Scientist: The target is the cyanophage baseplate Pam3 plug gp18 domain-containing protein.

Target sequence: MAVKEILLEQIPDKTYRLTLSGRDYDFRVKYLQRLTNVAKGKPVKADEFSLSIALAGEEPEIYSSLKTNRDILQSHRYKSSCPEGMLMLRDVTADNELAKGNSENYSPERNSYEEIGERFKLIYVTP

Starting minibinder: QDFYDNPEKFAELFLEELEEMKKQGSSKSEIKLVISMIGYVMENLSKEQKKDIAQKVEKILESQ

Modelled complex:
């Protein structure tokens, strides 16, 4: 089993060339801000990133939002280009709660441009 | 092979990975990734299982 971080940067639209399980991929990560928050003068939790995954040089078959605590690849495993393994965005500040035997005090599904790649880390897990 | 179908199996696999990383002297940042995945898997376990796994994690981290 291997666990590794895909290093995300605070860049509004970036494509990362990655080798996953012996195949080369383009991960395109785009920052999305929903205008309804601005219109009301109060932010709602609408900051998010979109992710597309393609074999290098090909059109993407996989599109998802980057949400915490979900295996992004789960619903796409039937697709031939899907990377083998699991892909998850985690709020790593939960480390203190894990040491206490309680993982329930993190901020599930929270994601923000300012904390991407630092507090919220993209983790790839292979068997 | 699915987290959702067998979280206890994956908790054991991540604990084994954590032990190996400590033996190899892996960086604290790499170890934190595995601890985060253990935390995710624990959400699908009973309260008693969570306590058992948290104690094992603490013991592994204190070893040396």
């Amino acid at each position: 089993m291997a666990v590794k971080e895909i290093l995300l940067e605070q860049i509004p639209d970036k494509t990362y060339r990655l080798t996953l399980s012996g195949r080369d991929y383009d991960f395109r990560v785009k920052y999305l801000q929903r205008l309804t928050n601005v219109a009301k003068g109060k932010p709602v939790k609408a900051d998010e990133f979109s992710l597309s995954i393609a074999l290098a040089g090909e059109e993407p078959e996989i599109y998802s939002s980057l949400k915490t605590n979900r295996d992004i690849l789960q619903s796409h495993r039937y697709k031939s280009s899907c990377p083998e393994g699991m892909l998850m965005l985690r709020d790593v500040t939960a480390d203190n709660e894990l040491a206490k035997g309680n993982s329930e005090n993190y901020s599930p599904e929270r994601n923000s441009y300012e904390e991407i790649g630092e507090r919220f880390k993209l983790i790839y897990v292979t068997p | 092979q699915d987290f959702y179908d067998n979280p206890e199996k994956f908790a054991e696999l991540f604990l084994e990975e954590l032990e190996e990383m400590k033996k190899q002297g892996s960086s604290k940042s790499e170890i934190k990734l595995v601890i985060s995945m253990i935390g995710y898997v624990m959400e699908n376990l009973s309260k008693e299982q969570k306590k058992d796994i948290a104690q094992k994690v603490e013991k592994i981290l204190e070893s040396q």

All structures and outcomes here are computed predictions, unconfirmed by experiment.

What does Q1→S do in the binder?

Colleague: Computed binding stays about level. Q1 sits in the opening loop with no lasting target contact, and serine only grazes target P127. The starting design remains the parent, the one to beat.

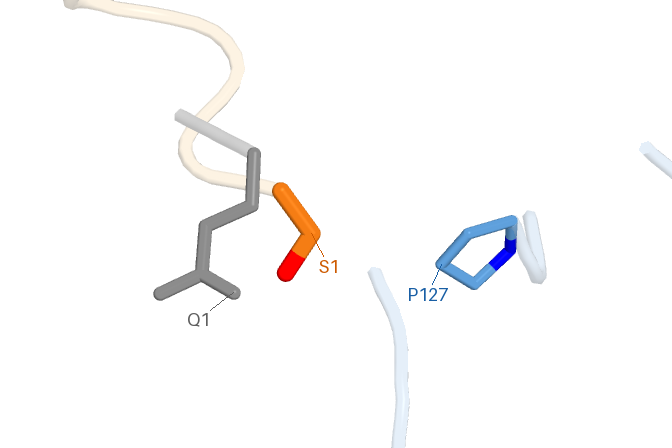
Q1→S near target P127, with the old side chain gray, the new one orange and target residues blue. In every panel, a dashed line is a polar contact in that particular model; the description keeps to bonds found in a majority of the models.

Scientist: What about F10→Y + F14→R + E43→Q?

Colleague: It ranks about the same, so the parent stays. In binder helix 1, position 10 loosens against target M1, while position 14 keeps M1 but loses target V3 and V125. In helix 2, position 43 moves from target Y106 to N69. The binder shifts, and new contacts, including a hydrogen bond from its Y4 to target D71, may offset the losses.

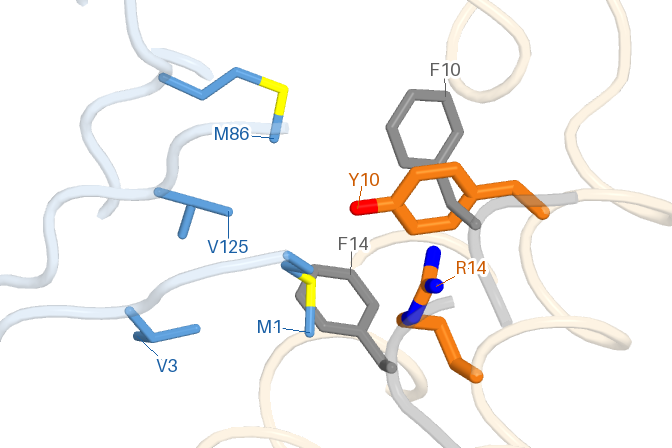
F14→R + F10→Y with target M1, V3, M86 and V125.

Scientist: And I35→F + Y40→R?

Colleague: Computed binding drops sharply, and both swaps are discarded. In the parent's helix 2, I35 skims target D95, while Y40 lies against target N69, M88 and R90. The variant cannot be placed reliably, so its contacts are unknown. Putting a positive charge beside R90 could be costly, but so could the bulk at 35.

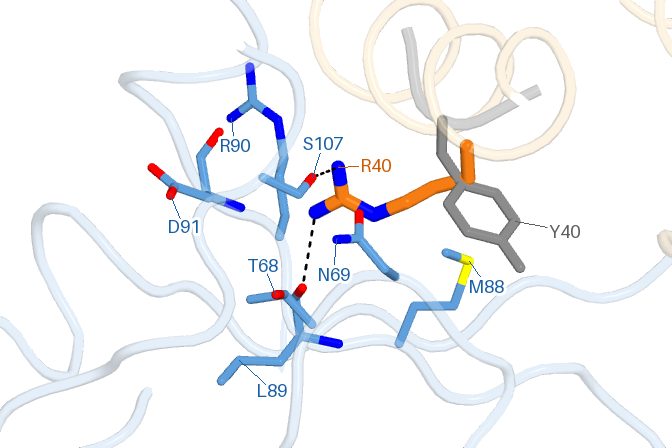
Y40→R with target residues including N69, M88 and R90.

Scientist: How does Q1→H fare?

Colleague: The ranking hardly moves. Neither side chain holds a contact with the target from this end of the binder, and glutamine stays.

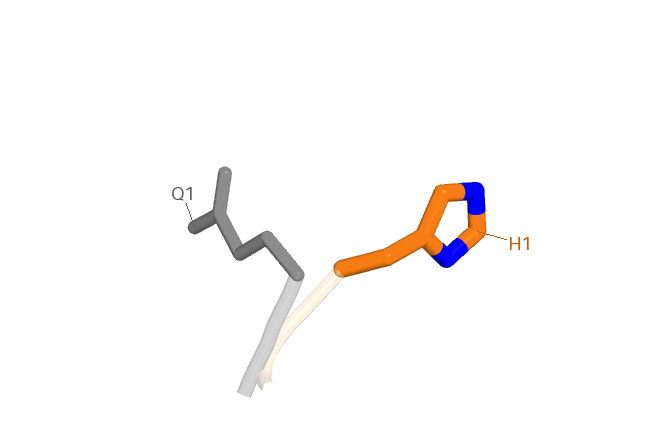
Q1→H, with no target residue close enough to draw.

Scientist: What happens with L13→G?

Colleague: Predicted binding is essentially unchanged. Binder L13, in helix 1, rests against target M1, which glycine scarcely reaches. Binder L33 also loses target K4, and binder Y40 loses target R90. The leucine seems dispensable, though the parent keeps it.

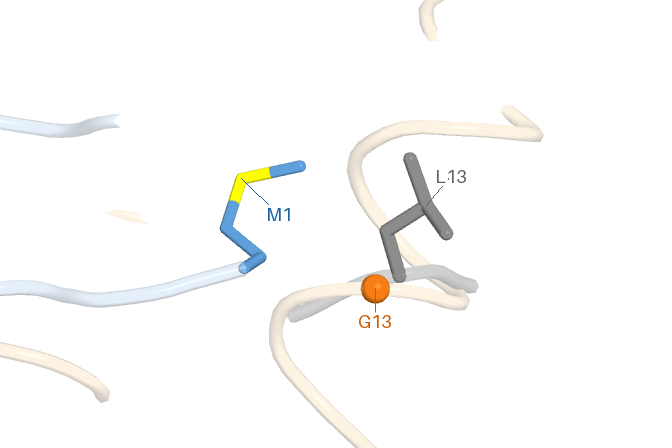
L13→G beside target M1.

Scientist: What about Q1→V + L33→K + Y40→F?

Colleague: That variant ranks far worse and is dropped. No dependable bound arrangement emerges. In the parent, L33 of helix 2 nestles among target K4, E5, K121 and I123, where lysine would bring charge close to two other lysines. Phenylalanine at 40 keeps the ring but removes its hydroxyl. Either swap could be responsible; position 1 seems less likely, given its tolerance.

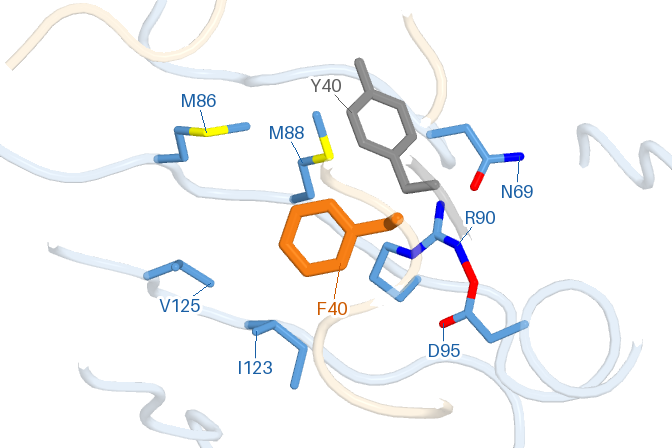
Y40→F with target residues including N69, M88 and R90.

Scientist: And M21→K + G39→A?

Colleague: Computed binding goes up greatly, making this the new parent. Binder position 21, in helix 1, has no stable target contact either way. In helix 2, G39 only brushes target R90 and L98, whereas alanine sits against target D95. Binder K32 gains target N96, and binder E43 forms a salt bridge with R90, while binder S36 trades its hydrogen bonds to R90 for close contact. Alanine may fill a small gap and steady the helix, but its effect isn't separated from the lysine's.

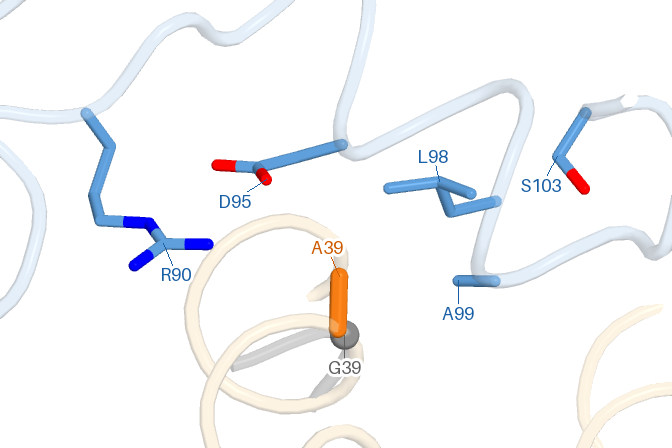
G39→A with target R90, D95, L98, A99 and S103.

Scientist: What does D2→T + A39→K + Y40→E do?

Colleague: It is predicted to weaken binding severely, so the parent stands. Binder loop position 2 exchanges a hydrogen bond to target Q74 for contact with target M86. The lysine still meets target D95. The glutamate keeps target M88 and forms a salt bridge with target R90, but loses target N69. Binder K32 and I35 also leave target N96. A salt bridge may be a poor substitute for the aromatic ring, though any of these swaps could contribute.

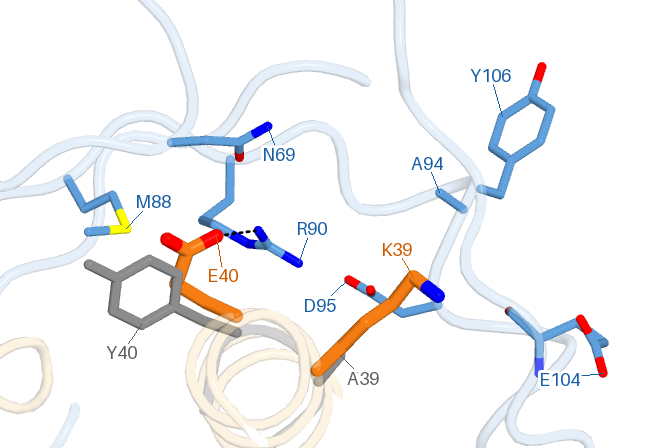
Y40→E + A39→K with target residues including N69, M88, R90 and D95.

Scientist: How about L13→E?

Colleague: Computed binding holds steady, and the swap isn't kept. Glutamate lies against target M1 as leucine does, perhaps using the nonpolar stem of its side chain.

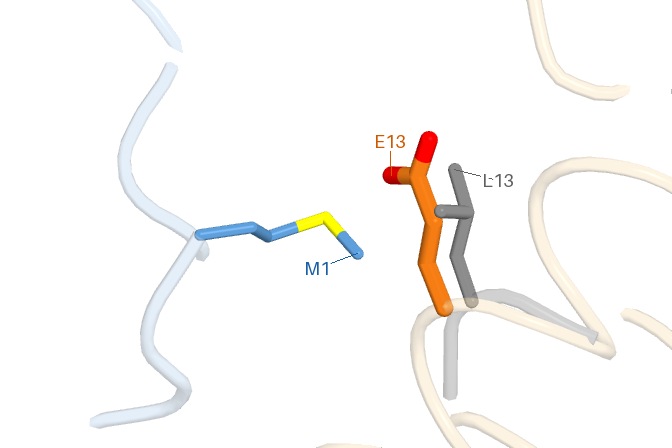
L13→E next to target M1.

Scientist: And D5→N + F14→L + I35→V?

Colleague: This ranks better and becomes the parent. Binder loop position 5 stays without a firm contact. The leucine keeps target M1 but gives up V3 and V125, and valine meets target N96 as isoleucine does. The opening loop changes partners: binder F3 leaves target M86 for M1 and P127, binder Y4 gains target G85, and binder D2 loses its hydrogen bond to target Q74. A smaller residue at 14 might let the loop settle differently, but no single swap can take the credit.

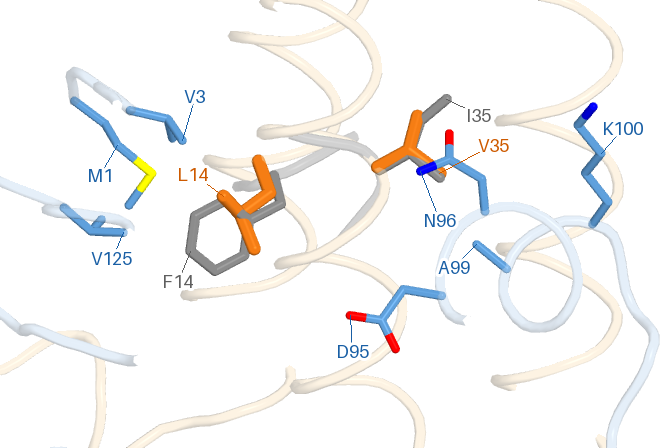
F14→L + I35→V with target residues including M1, V3, N96 and V125.

Scientist: What comes of E43→D?

Colleague: There is no real change in rank, and glutamate stays. In this parent, binder E43 no longer has a persistent target partner, and the shorter aspartate finds none either.

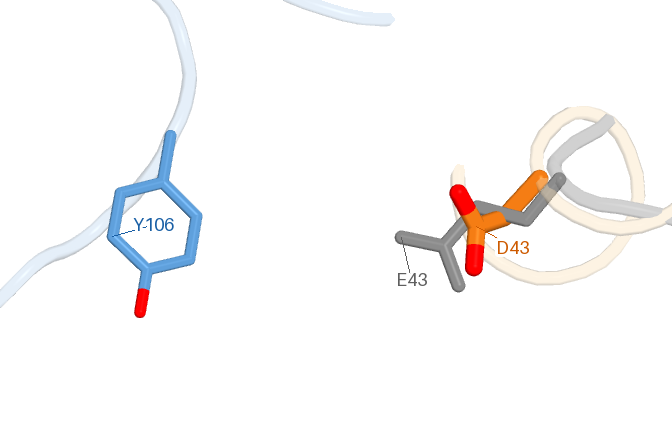
E43→D near target Y106.

Scientist: What about L13→A + M37→F?

Colleague: Computed binding goes down steeply, and the pair is rejected. Alanine retains only slight contact with target M1. Binder M37, in helix 2, lies on target I123 and V125; phenylalanine keeps V125 but exchanges I123 for M86 and M88. Binder F3 returns from M1 to M86, and binder F10 loses V125. Since even glycine is tolerated at 13 in an earlier parent, the likelier cause is a rigid ring fitting poorly where flexible methionine adapts.

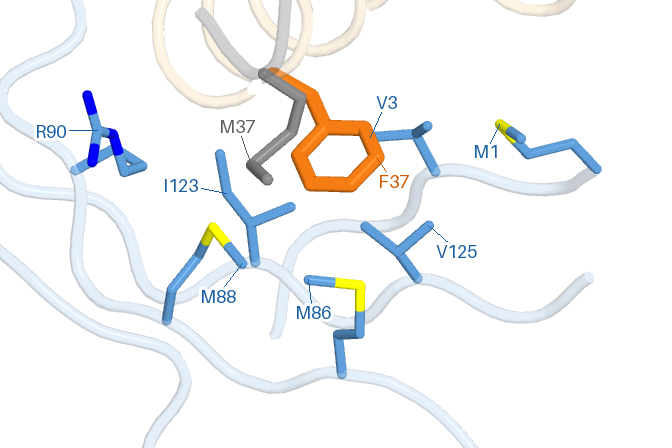
M37→F with target residues including M86, M88, I123 and V125.

Scientist: How does Q1→H + E43→Q + V57→A compare?

Colleague: It ranks alongside the parent, which stays. Histidine loses a faint contact with target P127, and the glutamine at 43 hydrogen-bonds to the backbone of target S103. Position 57, in binder helix 3, brushes target L98 instead of A99. Binder E17 gains a hydrogen bond to the backbone of target V3, while binder K32 and V35 release target N96. The gains and losses may cancel.

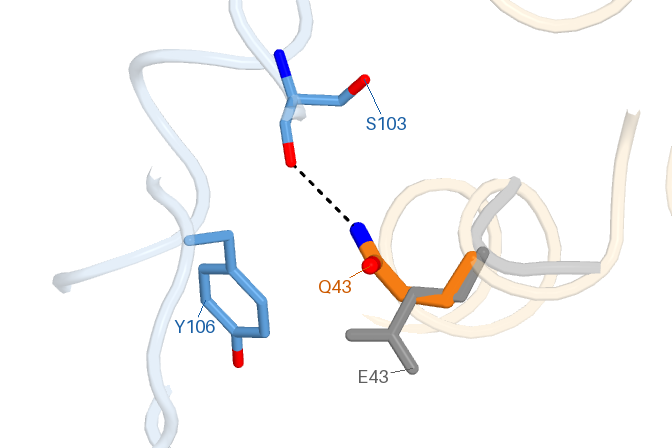
E43→Q with target S103 and Y106.

Scientist: What does F3→L do?

Colleague: Predicted binding is much the same, so it isn't carried forward. From the binder's loop, F3 covers target M1, V125, T126 and P127. Leucine reaches only M1 and P127, which apparently suffices.

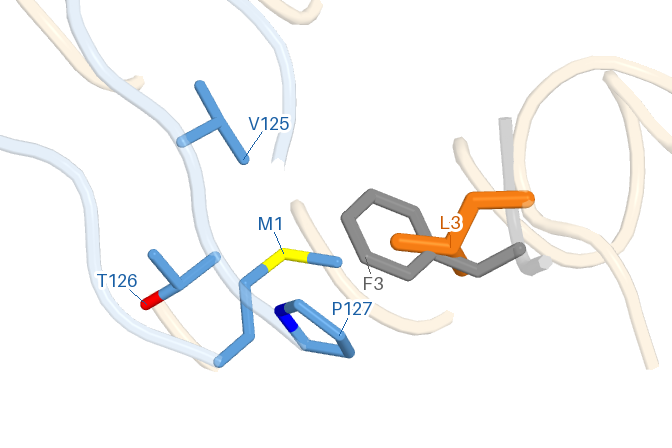
F3→L with target M1, V125, T126 and P127.

Scientist: And V35→I + S36→M + V57→L?

Colleague: Together they are predicted to weaken binding greatly, and none is kept. Binder S36, in helix 2, fits against target V92 and D95 and hydrogen-bonds to D95. Methionine touches both and adds target R90, with a backbone hydrogen bond, but loses the bond to D95. Binder positions 32 and 35 lose target N96, and 57 loses its light touch on target A99. The longer side chain at 36 may pry this stretch away, though the other swaps could share the blame.

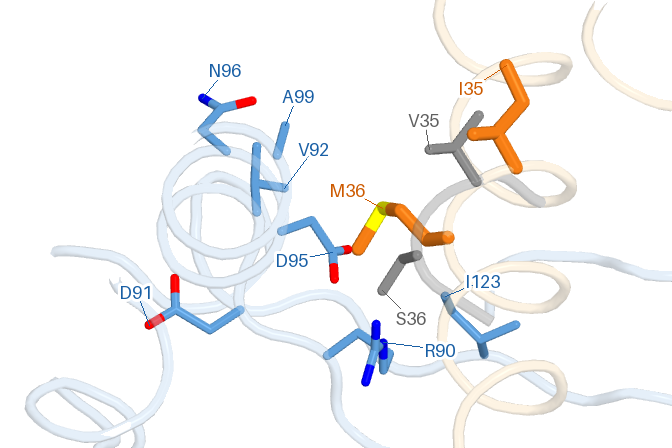
S36→M + V35→I with target residues including R90, V92, D95 and N96.

Scientist: What happens with K32→R?

Colleague: Computed binding barely changes, and lysine stays. Binder K32, in helix 2, contacts target N96 and makes a backbone hydrogen bond with it. Arginine keeps the charge but leans on target V92. Binder V35 loses N96 too, while binder Y4 gains a hydrogen bond to the backbone of target G85. Losing N96 therefore need not be costly.

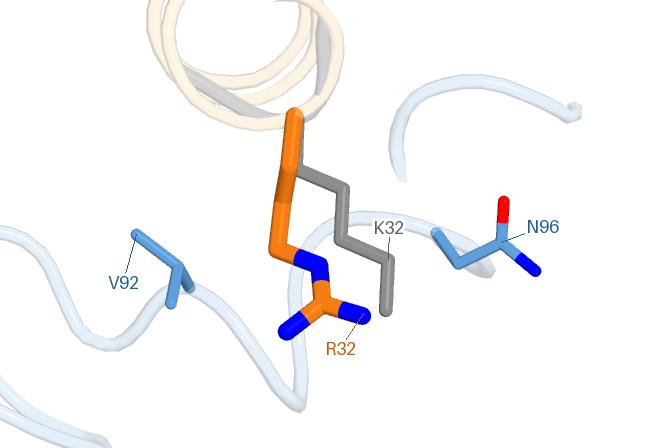
K32→R with target V92 and N96.

Scientist: How about L13→V + E17→D + S29→T?

Colleague: The variant roughly ties with the parent and doesn't replace it. Valine preserves contact with target M1, and aspartate, also in helix 1, engages M1 more fully than glutamate, while binder F10 loses it. In helix 2, S29 skims target E5 and K121, and threonine only E5. These modest changes seem to balance.

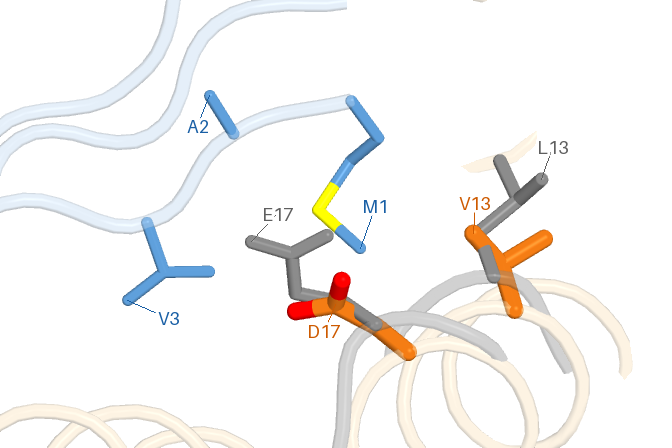
E17→D + L13→V with target M1, A2 and V3.

Scientist: What does F3→Y do?

Colleague: It is predicted to strengthen binding, and it is kept. The ring still rests on target M1, V125 and P127, and tyrosine adds hydrogen bonds to the backbone of target V125 and T126. Binder Y4 and E17 also gain hydrogen bonds to the target backbone, at G85 and V3 respectively, though binder S36 loses target V92 and binder Y40 loses target M86. Since leucine and phenylalanine rank alike here, the added hydroxyl is the likely advantage.

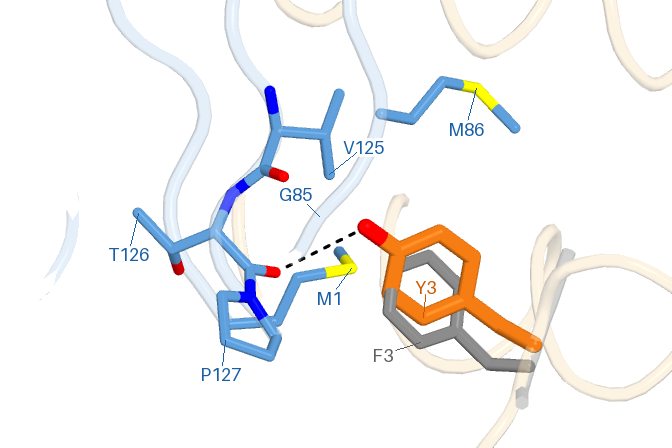
F3→Y with target M1, G85, M86, V125, T126 and P127.

Scientist: Which design is best overall?

Colleague: The one carrying F3→Y + D5→N + F14→L + M21→K + I35→V + G39→A. It ranks far better than the start, and its interface is predicted with confidence.

Its sequence: QDYYNNPEKFAELLLEELEEKKKQGSSKSEIKLVVSMIAYVMENLSKEQKKDIAQKVEKILESQ

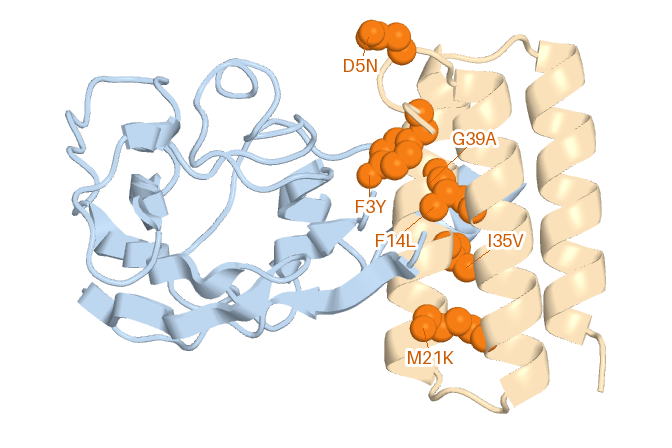
The whole final complex, with the target pale blue, the binder pale orange and side chains that differ from the start as orange spheres.

Scientist: So what does this target want from a binder?

Colleague: The predictions favor a closely fitted helix 2. Binder L33 and M37 supply nonpolar, nonaromatic side chains to the target's strands around I123 and V125, and binder Y40 lays a ring against target M88 and R90. Small residues seem to suit the surface near target D95: serine at 36 for hydrogen bonds to R90 and D95, and alanine at 39 for a snug fit. Those preferences are inferred from combined swaps.

In the binder's opening loop, they favor tyrosine at 3, the only improvement traced to a single swap, with its ring against target M1 and P127 and hydrogen bonds to the nearby backbone. Binder Y4 bonds to the backbone of target G85, while binder F10 and L14 give M1 nonpolar cover. Binder positions 1, 13 and 43 accept varied side chains.

The predictions argue against charge at binder positions 33, 39 or 40, against giving up Y40, and against a long side chain at 36 or a ring at 37. Each appears in a variant that ranks far worse, although always alongside other swaps.